# Editing a minibinder against an HPt domain protein

The target is an HPt domain-containing protein from Rhodobacterales.

Target sequence: MKVMSVAVLKLAEAVALDRDQLEVLYRQLGPVGADKVVQHALEELSALLEALPGDYRDGRFDDLTAGARALAAVAQQVGMTKLARVSRDLSDLSSGRDAPALGAVIARLERIGDRSLVAVWDMSDGIG

Starting binder sequence: LRRLMERAVEAFDRLIEEFERRGLLAQARLARPFRDEAEAIAEGPEPVTPLALRRAAKKLRFIHEVAIKLGIEPPPEIEELIRRMESA

In silico complex, binder last:
Amino acid sequence: MKVMSVAVLKLAEAVALDRDQLEVLYRQLGPVGADKVVQHALEELSALLEALPGDYRDGRFDDLTAGARALAAVAQQVGMTKLARVSRDLSDLSSGRDAPALGAVIARLERIGDRSLVAVWDMSDGIG
Amino acid sequence: LRRLMERAVEAFDRLIEEFERRGLLAQARLARPFRDEAEAIAEGPEPVTPLALRRAAKKLRFIHEVAIKLGIEPPPEIEELIRRMESA
């Protein structure tokens, strides 16, 4: 009966979503307004995530650092605390130009990003 | 209900393919986690529930709207599928 609810809760816990922050957003903007903010954030996160491998591959480390900082900021706006933390780690590594470690962190970030997109959408649906 | 979820995977795949054809790689990336979740549910051992379908329908509607906003004309079958999933 509640199989989907259990899976949604487990995914949200794995990516460390801030439910209280999302609840505040929904209270302030209402369901329609908050859904639009979440939608725009997901679109922006996807664009930022898509750019990271190319920046790394082409050695554009200043762009990689800026993209990672933007990713952290957008993720934080919608309560994606783990994504925001790993994005800040990437920004730190990239600004230090530790190129060998960056590939692994980018791969991890992409997996966390994909899981976060699903989890935040399901959590926001339960709030609104 | 499993067949509706399988059709949702096919609908996501059609939208992703069109995004990729047009070079809209960020949009394809946006849709892929939702597509993969729907596939896992459809292929999983547990029964597909009306709640799972409604949640998948909301995600498919979001991606469908992204496509329309960018000038893509999705097949009309996708809107009808979304409605069936919402009313399951």
């Amino acid at each position: 009966m509640k199989v989907m609810s259990v899976a949604v809760l487990k995914l949200a816990e794995a990516v460390a979503l801030d439910r209280d922050q999302l609840e505040v957003l929904y209270r302030q903007l209402g369901p329609v307004g908050a859904d639009k903010v979440v939608q725009h954030a997901l679109e922006e996160l996807s664009a930022l995530l898509e750019a990271l491998p190319g920046d790394y591959r082409d050695g554009r480390f200043d762009d990689l650092t800026a993209g990672a900082r933007a990713l952290a900021a957008v993720a934080q706006q919608v309560g994606m605390t783990k994504l925001a933390r790993v994005s800040r780690d990437l920004s730190d590594l990239s600004s230090g130009r530790d190129a060998p470690a960056l590939g692994a962190v980018i791969a991890r970030l992409e997996r966390i990003g994909d899981r976060s997109l699903v989890a935040v959408w399901d959590m926001s649906d339960g709030i609104g | 209900l499993r067949r509706l979820m399988e059709r949702a995977v096919e609908a996501f795949d059609r939208l992703i393919e069109e995004f990729e054809r047009r070079g809209l790689l960020a949009q394809a990336r946006l849709a892929r986690p939702f597509r993969d979740e729907a596939e896992a549910i459809a292929e999983g051992p547990e029964p597909v529930t009306p709640l799972a379908l409604r949640r998948a329908a909301k995600k498919l509607r979001f991606i469908h709207e992204v496509a329309i906003k960018l000038g893509i004309e999705p097949p009309p079958e996708i809107e009808e599928l979304i409605r069936r999933m919402e009313s399951a």

All structures and changes in binding described here come from computation, not from experiment.

## Round 1: K59R

K59R, in helix 3 of the binder, is predicted to be deleterious. The original lysine lies against target W121 and forms a salt bridge with target D122. Arginine keeps the bridge but leaves the tryptophan, while binder F34 shifts from target L117 to W121 and binder R29 gains a bridge to target E50. Since the charge is unchanged, the fit of lysine's aliphatic stem against the ring may be what matters.

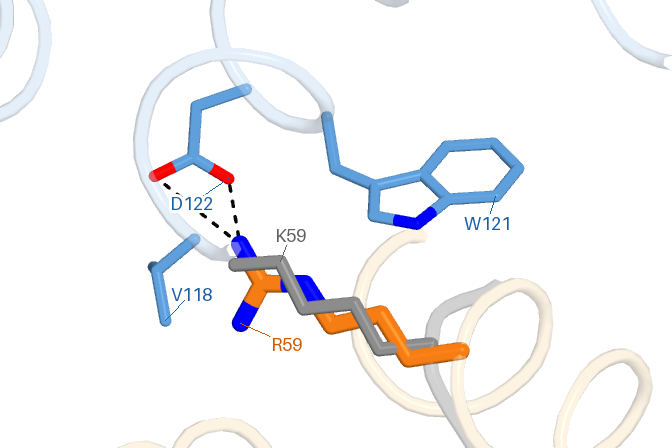
K59R, with the old side chain in gray, the new one in orange, and target V118, W121 and D122 in blue. Each close-up shows one of several predicted models, with close polar atoms joined by dashes; the discussion ignores those that don't recur across predictions.

## Round 2: K58M

One position earlier, K58M is expected to reduce affinity sharply. Binder K58 pairs with target D35 and D125 and rests on target W121. With methionine, the binder cannot be placed reliably, so its new contacts are unknown. Methionine offers a similar length without the charge, which suggests that hydrophobic contact alone is not enough between these aspartates.

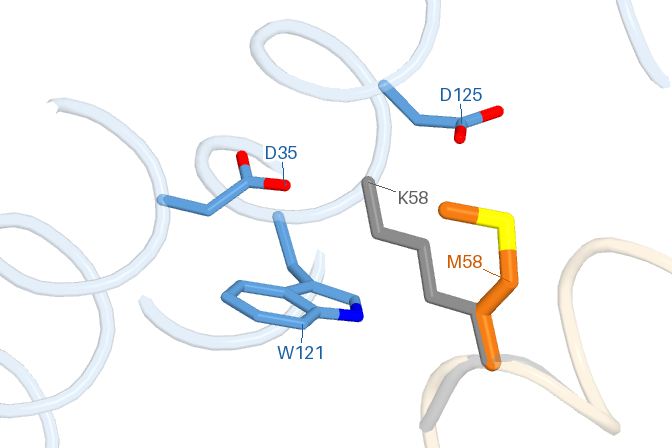
K58M overlaid on the earlier design's pose, with target D35, W121 and D125.

## Round 3: P33L

In binder helix 2, P33L is predicted to be beneficial. Proline touches only target D114, whereas leucine also reaches target L117 and V118. It probably covers this hydrophobic patch better, and removing a proline may steady the helix too.

The neighbors adjust: binder L30 trades target E43 and S46 for L117, binder R29 forms a salt bridge with target E50, and binder R55 settles against target D122. The edit is carried forward, giving the best design so far.

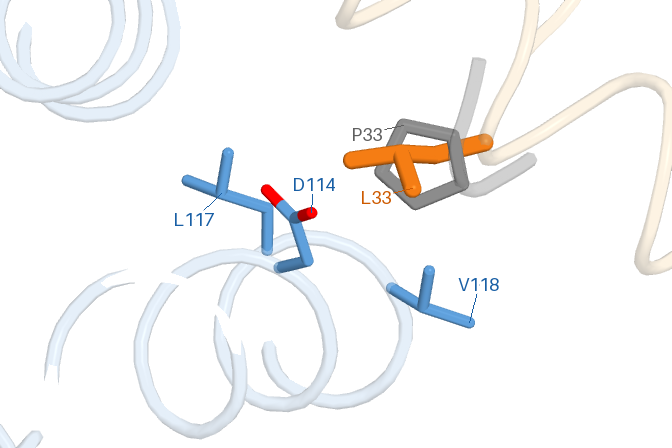
P33L beside target D114, L117 and V118.

## Round 4: R55I+K58N

The helix 3 pair R55I+K58N is predicted to be strongly deleterious. In the best design so far, binder R55 bridges to target D122 and D125, while binder K58 bridges to target D35 and leans on W121. The variant has no dependable binding geometry. Loss of positive charge facing an acidic surface is a likely cause, though the effects of the edits cannot be separated.

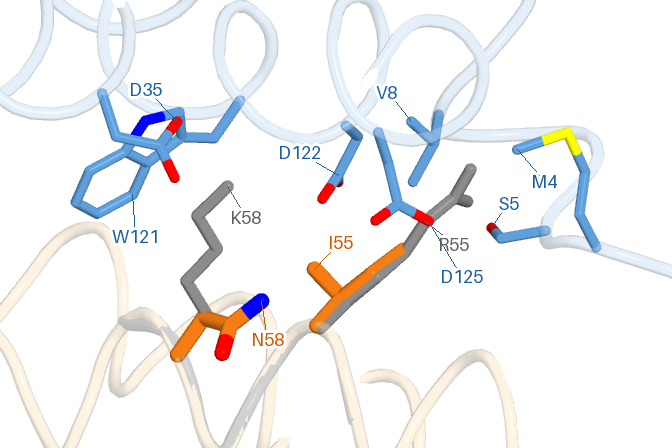
R55I+K58N superimposed on the earlier design's pose, with target residues including D35, W121, D122 and D125.

## Round 5: L33M+R55K

With L33M+R55K, affinity is expected to fall substantially. Binder M33 still meets target L117 and V118 but loses D114. Binder K55 only grazes target D125, where arginine forms salt bridges with both D122 and D125.

Lysine is shorter and lacks arginine's broad guanidinium group, so reach may matter as well as charge, although the methionine could share the blame. A new hydrogen bond from the backbone of binder A26 to target S46 does not compensate.

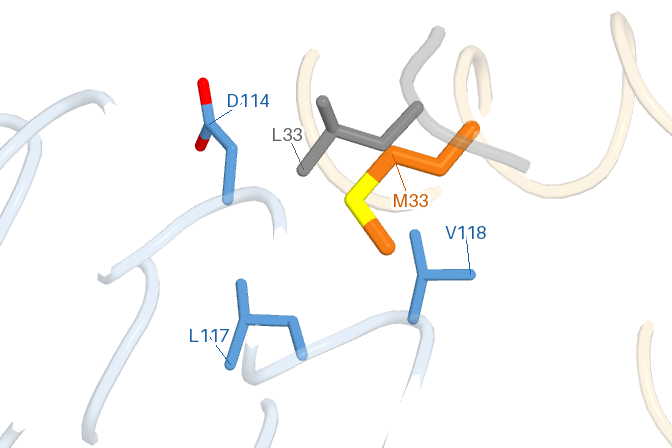
L33M with target D114, L117 and V118.

## Round 6: L30Y+F62Y

L30Y+F62Y puts tyrosines in binder helices 2 and 3 and is predicted to be highly deleterious. Binder Y30 keeps leucine's contact with target L42 but exchanges L117 for the polar E43 and S46. Binder Y62 stays against target Q39, L42 and W121 and now hydrogen-bonds to E43, while binder K69 loses its salt bridge to that glutamate. The new polar contacts may be worth less than the interactions they displace.

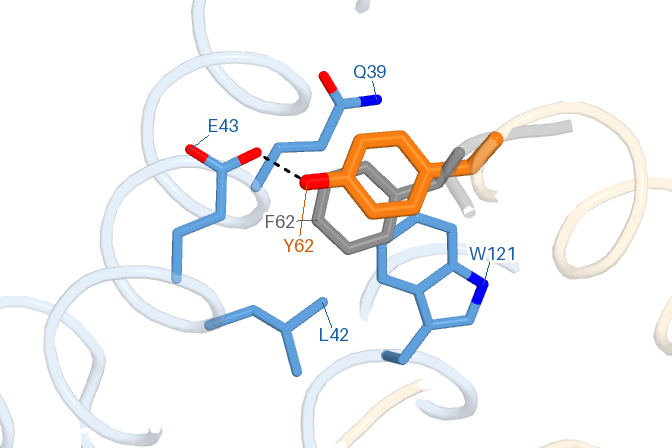
F62Y among target Q39, L42, E43 and W121.

## Round 7: E37K

The charge reversal E37K, in binder helix 2, is predicted to be neutral, and it is not kept. Glutamate touches target V118 and sits near the like charge of target D122. Lysine turns that repulsion into a salt bridge but gives up V118. Contacts also disappear between binder L30 and target L117, binder R55 and target D122, and binder F62 and target L42, so gains and losses plausibly cancel.

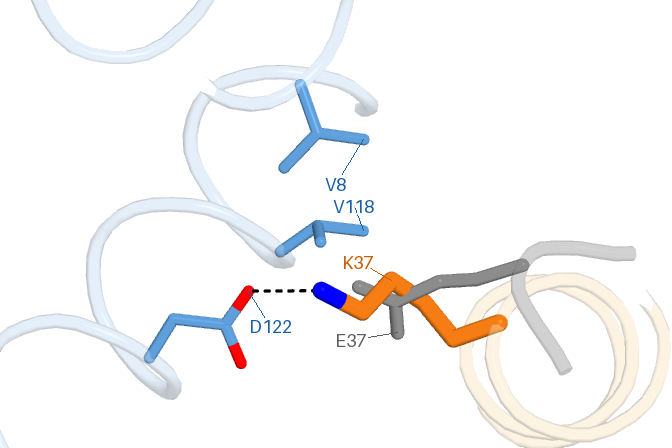
E37K near target V8, V118 and D122.

## Round 8: L30F+F62L

L30F+F62L is expected to reduce affinity greatly. Before the swap, binder L30 meets target L42 and L117, and binder F62 spans target Q39, L42, E43 and W121. Afterward, the binder's position is too uncertain to assign contacts. Its composition is unchanged, which suggests that the shape of each hydrophobic side chain matters at one or both sites.

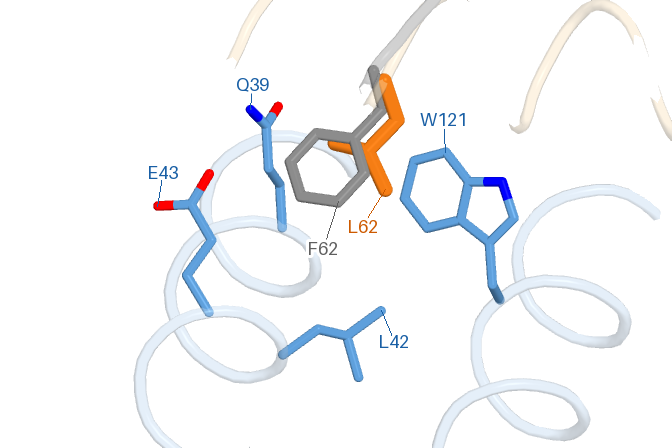
F62L with target Q39, L42, E43 and W121.

## Round 9: L30N+E37R

For L30N+E37R, both in helix 2, the predicted effect is severely deleterious. Binder N30 hydrogen-bonds to target S46 in place of leucine's nonpolar contacts with target L42 and L117. Binder R37 leaves target V118 and pairs with D122. Lysine makes the same trade with neutral effect in round 7, so suspicion falls on losing the leucine, although L30N is not tested alone.

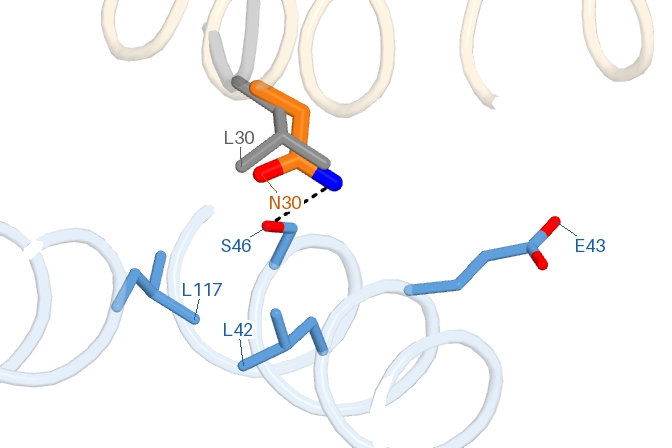
L30N alongside target L42, E43, S46 and L117.

## Round 10: F62Y

On its own, F62Y is predicted to be deleterious. The tyrosine retains phenylalanine's contacts with target Q39, E43 and W121 and adds a hydrogen bond to E43. However, it no longer reaches target L42, and binder L30 loses both target L42 and L117. Accommodating the hydroxyl may disturb the neighboring hydrophobic packing. The penalty is smaller than in round 6, implying that L30Y adds harm of its own in that pair.

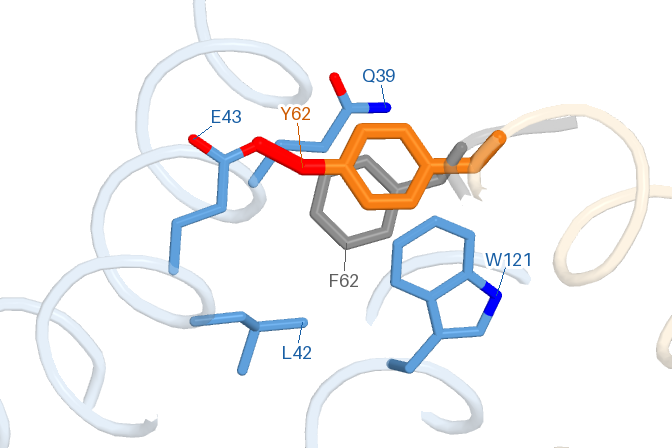
F62Y facing target Q39, L42, E43 and W121.

## Round 11: R29K+L33Q

R29K+L33Q, on successive turns of helix 2, is expected to reduce affinity markedly. Binder R29 lies along target L49 and forms salt bridges with target E50, E110 and D114, while binder L33 covers target D114, L117 and V118. No trustworthy complex emerges for the variant. Lysine may be unable to span the acidic cluster, and glutamine is probably too polar for the hydrophobic patch; either or both could be responsible.

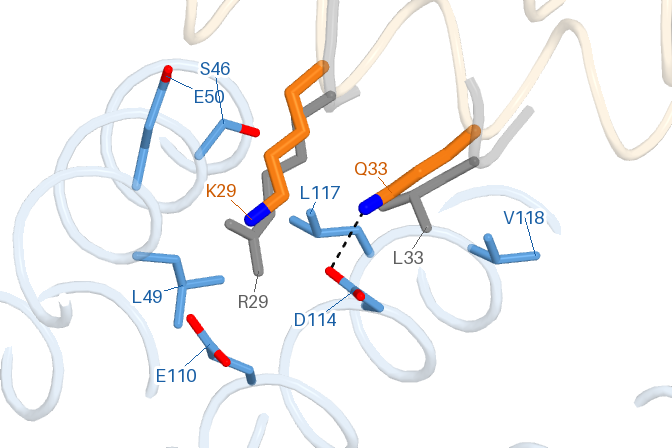
R29K+L33Q with target residues including L49, E50, E110, D114, L117 and V118.

## Round 12: R29H+F34M

Also in helix 2, R29H+F34M is predicted to be strongly deleterious. Histidine, short and mostly uncharged, replaces arginine's network with just a hydrogen bond to target D114. Binder position 34 makes only glancing contact either way: phenylalanine with target L42, L117 and V118, methionine with target W121. The lost salt bridges seem the likelier cause, and added contacts from binder A26 and L30 do not offset the pair's cost.

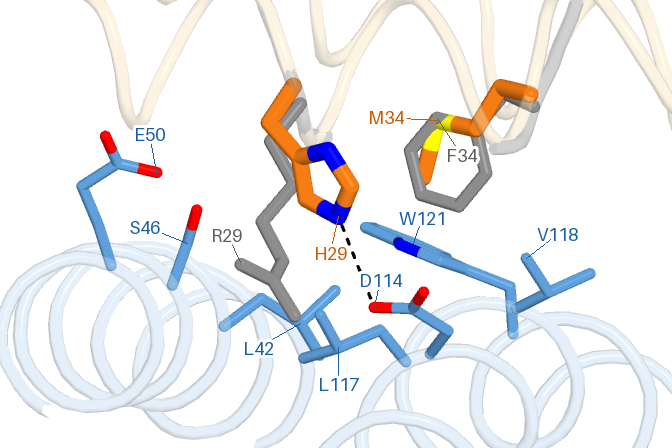
R29H+F34M with target residues including L42, E50, D114, L117, V118 and W121.

## Round 13: R55L

R55L brings a large expected reduction in affinity. Leucine cannot reproduce arginine's salt bridges with target D122 and D125, and it merely brushes target W121. Farther away, binder R29 loses its bridge to target E110, and binder L30 parts from target L42. This single edit shows the importance of R55, which rounds 4 and 5 can only suggest, and a need for both charge and reach would fit all three.

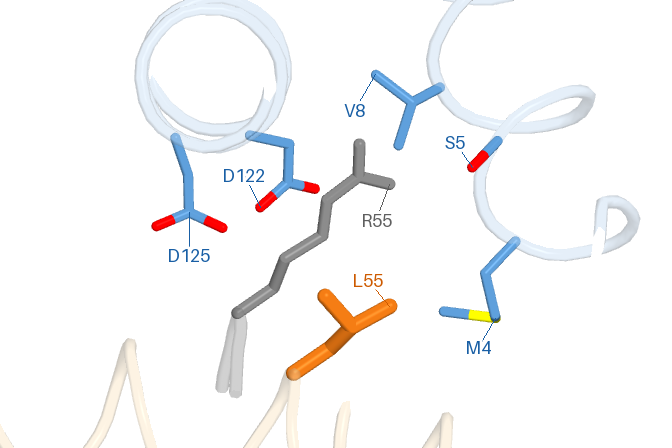
R55L near target M4, S5, V8, D122 and D125.

## Round 14: E37Q+E65K

E37Q+E65K, in helices 2 and 3, is expected to enhance affinity. Binder Q37 keeps the contact with target V118 and hydrogen-bonds to target D122, so it appears to relieve the repulsion without the sacrifice that lysine makes in round 7. Binder R55 gains a hydrogen bond to the backbone of target V3 while easing off target D122, and binder F62 loses target L42.

Binder position 65 has no persistent contact with the target before or after, though a positive charge could help at a distance from this acidic surface. Neither edit can be credited alone, and both pass into the best design so far.

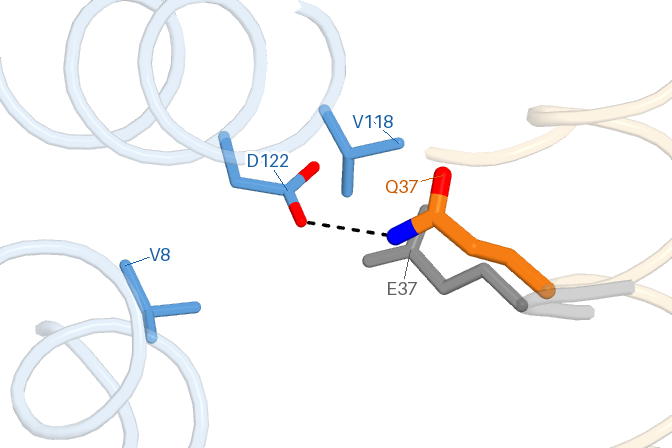
E37Q beside target V8, V118 and D122.

## Round 15: R29K+F62P

R29K+F62P is predicted to be highly deleterious. It removes the arginine that engages target L49, E50, E110 and D114, along with the ring that lies against target Q39, E43 and W121. The variant cannot be positioned with any certainty. Proline may also distort binder helix 3, and because R29K again has a partner, its own cost remains unknown.

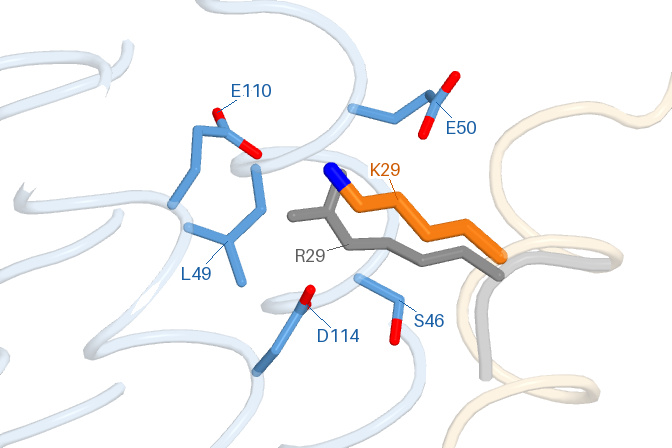
R29K overlaid on the earlier design's pose, with target S46, L49, E50, E110 and D114.

## Round 16: F34L

In helix 2, F34L is expected to reduce affinity. In the best design so far, binder F34 rests against target W121, whereas leucine makes no lasting contact with the target. The hydrogen bond from binder R55 to target V3 disappears as well. The smaller side chain probably lacks the reach and flat face that suit the tryptophan.

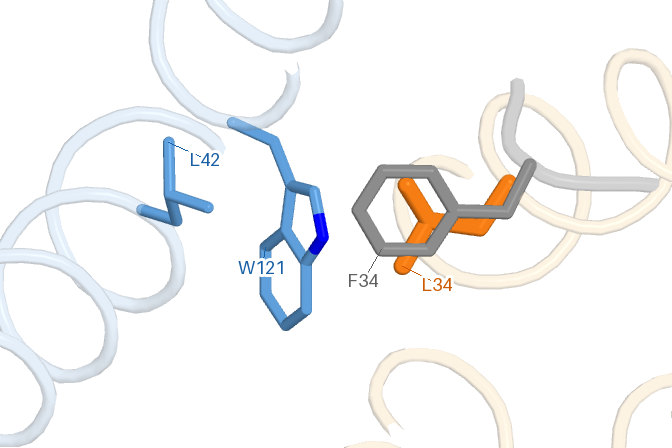
F34L with target L42 and W121.

## The final design

The best design overall carries P33L+E37Q+E65K. It is predicted to bind far better than the starting design, and its interface is modelled with confidence.

Final binder sequence: LRRLMERAVEAFDRLIEEFERRGLLAQARLARLFRDQAEAIAEGPEPVTPLALRRAAKKLRFIHKVAIKLGIEPPPEIEELIRRMESA

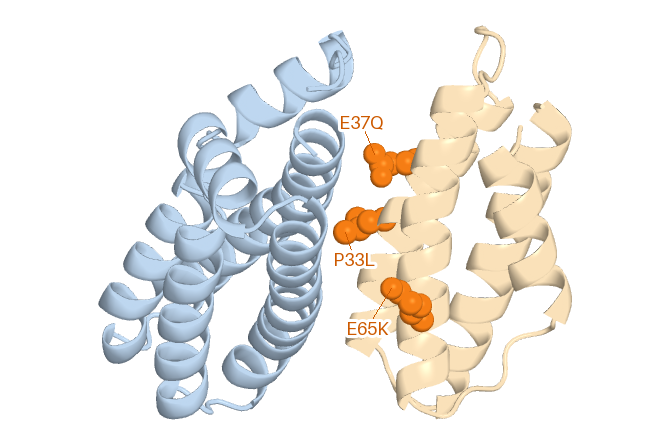
The final complex, with the target in pale blue, the binder in pale orange, and the side chains changed by P33L+E37Q+E65K as orange spheres.

## What this target wants from a binder

The predictions favor a binder whose helices 2 and 3 cover the target's hydrophobic residues and meet the surrounding acids with positive charge. Arginine is preferred at binder position 29, facing target E50, E110 and D114, and at 55, facing target D125 and the V3 backbone. Lysine suits binder positions 58 and 59, where the stems lie on target W121 and the charges reach target D35, D125 and D122. Binder K69 pairs with target E43, though it is never edited.

For the nonpolar contacts, the predictions favor leucine at binder position 30 against target L42, leucine at 33 against target L117 and V118, and phenylalanine at 34 and 62 against target W121. Glutamine at binder position 37, touching target V118 and D122, is favored in combination with lysine at 65.

Single edits argue against removing the charge at binder position 55 or 58, using arginine at 59, leaving proline at 33, shrinking 34 to leucine, or adding a hydroxyl at 62. Paired edits warn, less directly, against polar or aromatic residues at 30, glutamine at 33, shorter side chains at 29, and leucine or proline at 62. A new hydrogen bond or salt bridge is not in itself enough to improve predicted affinity, and it must be weighed against the contacts it displaces.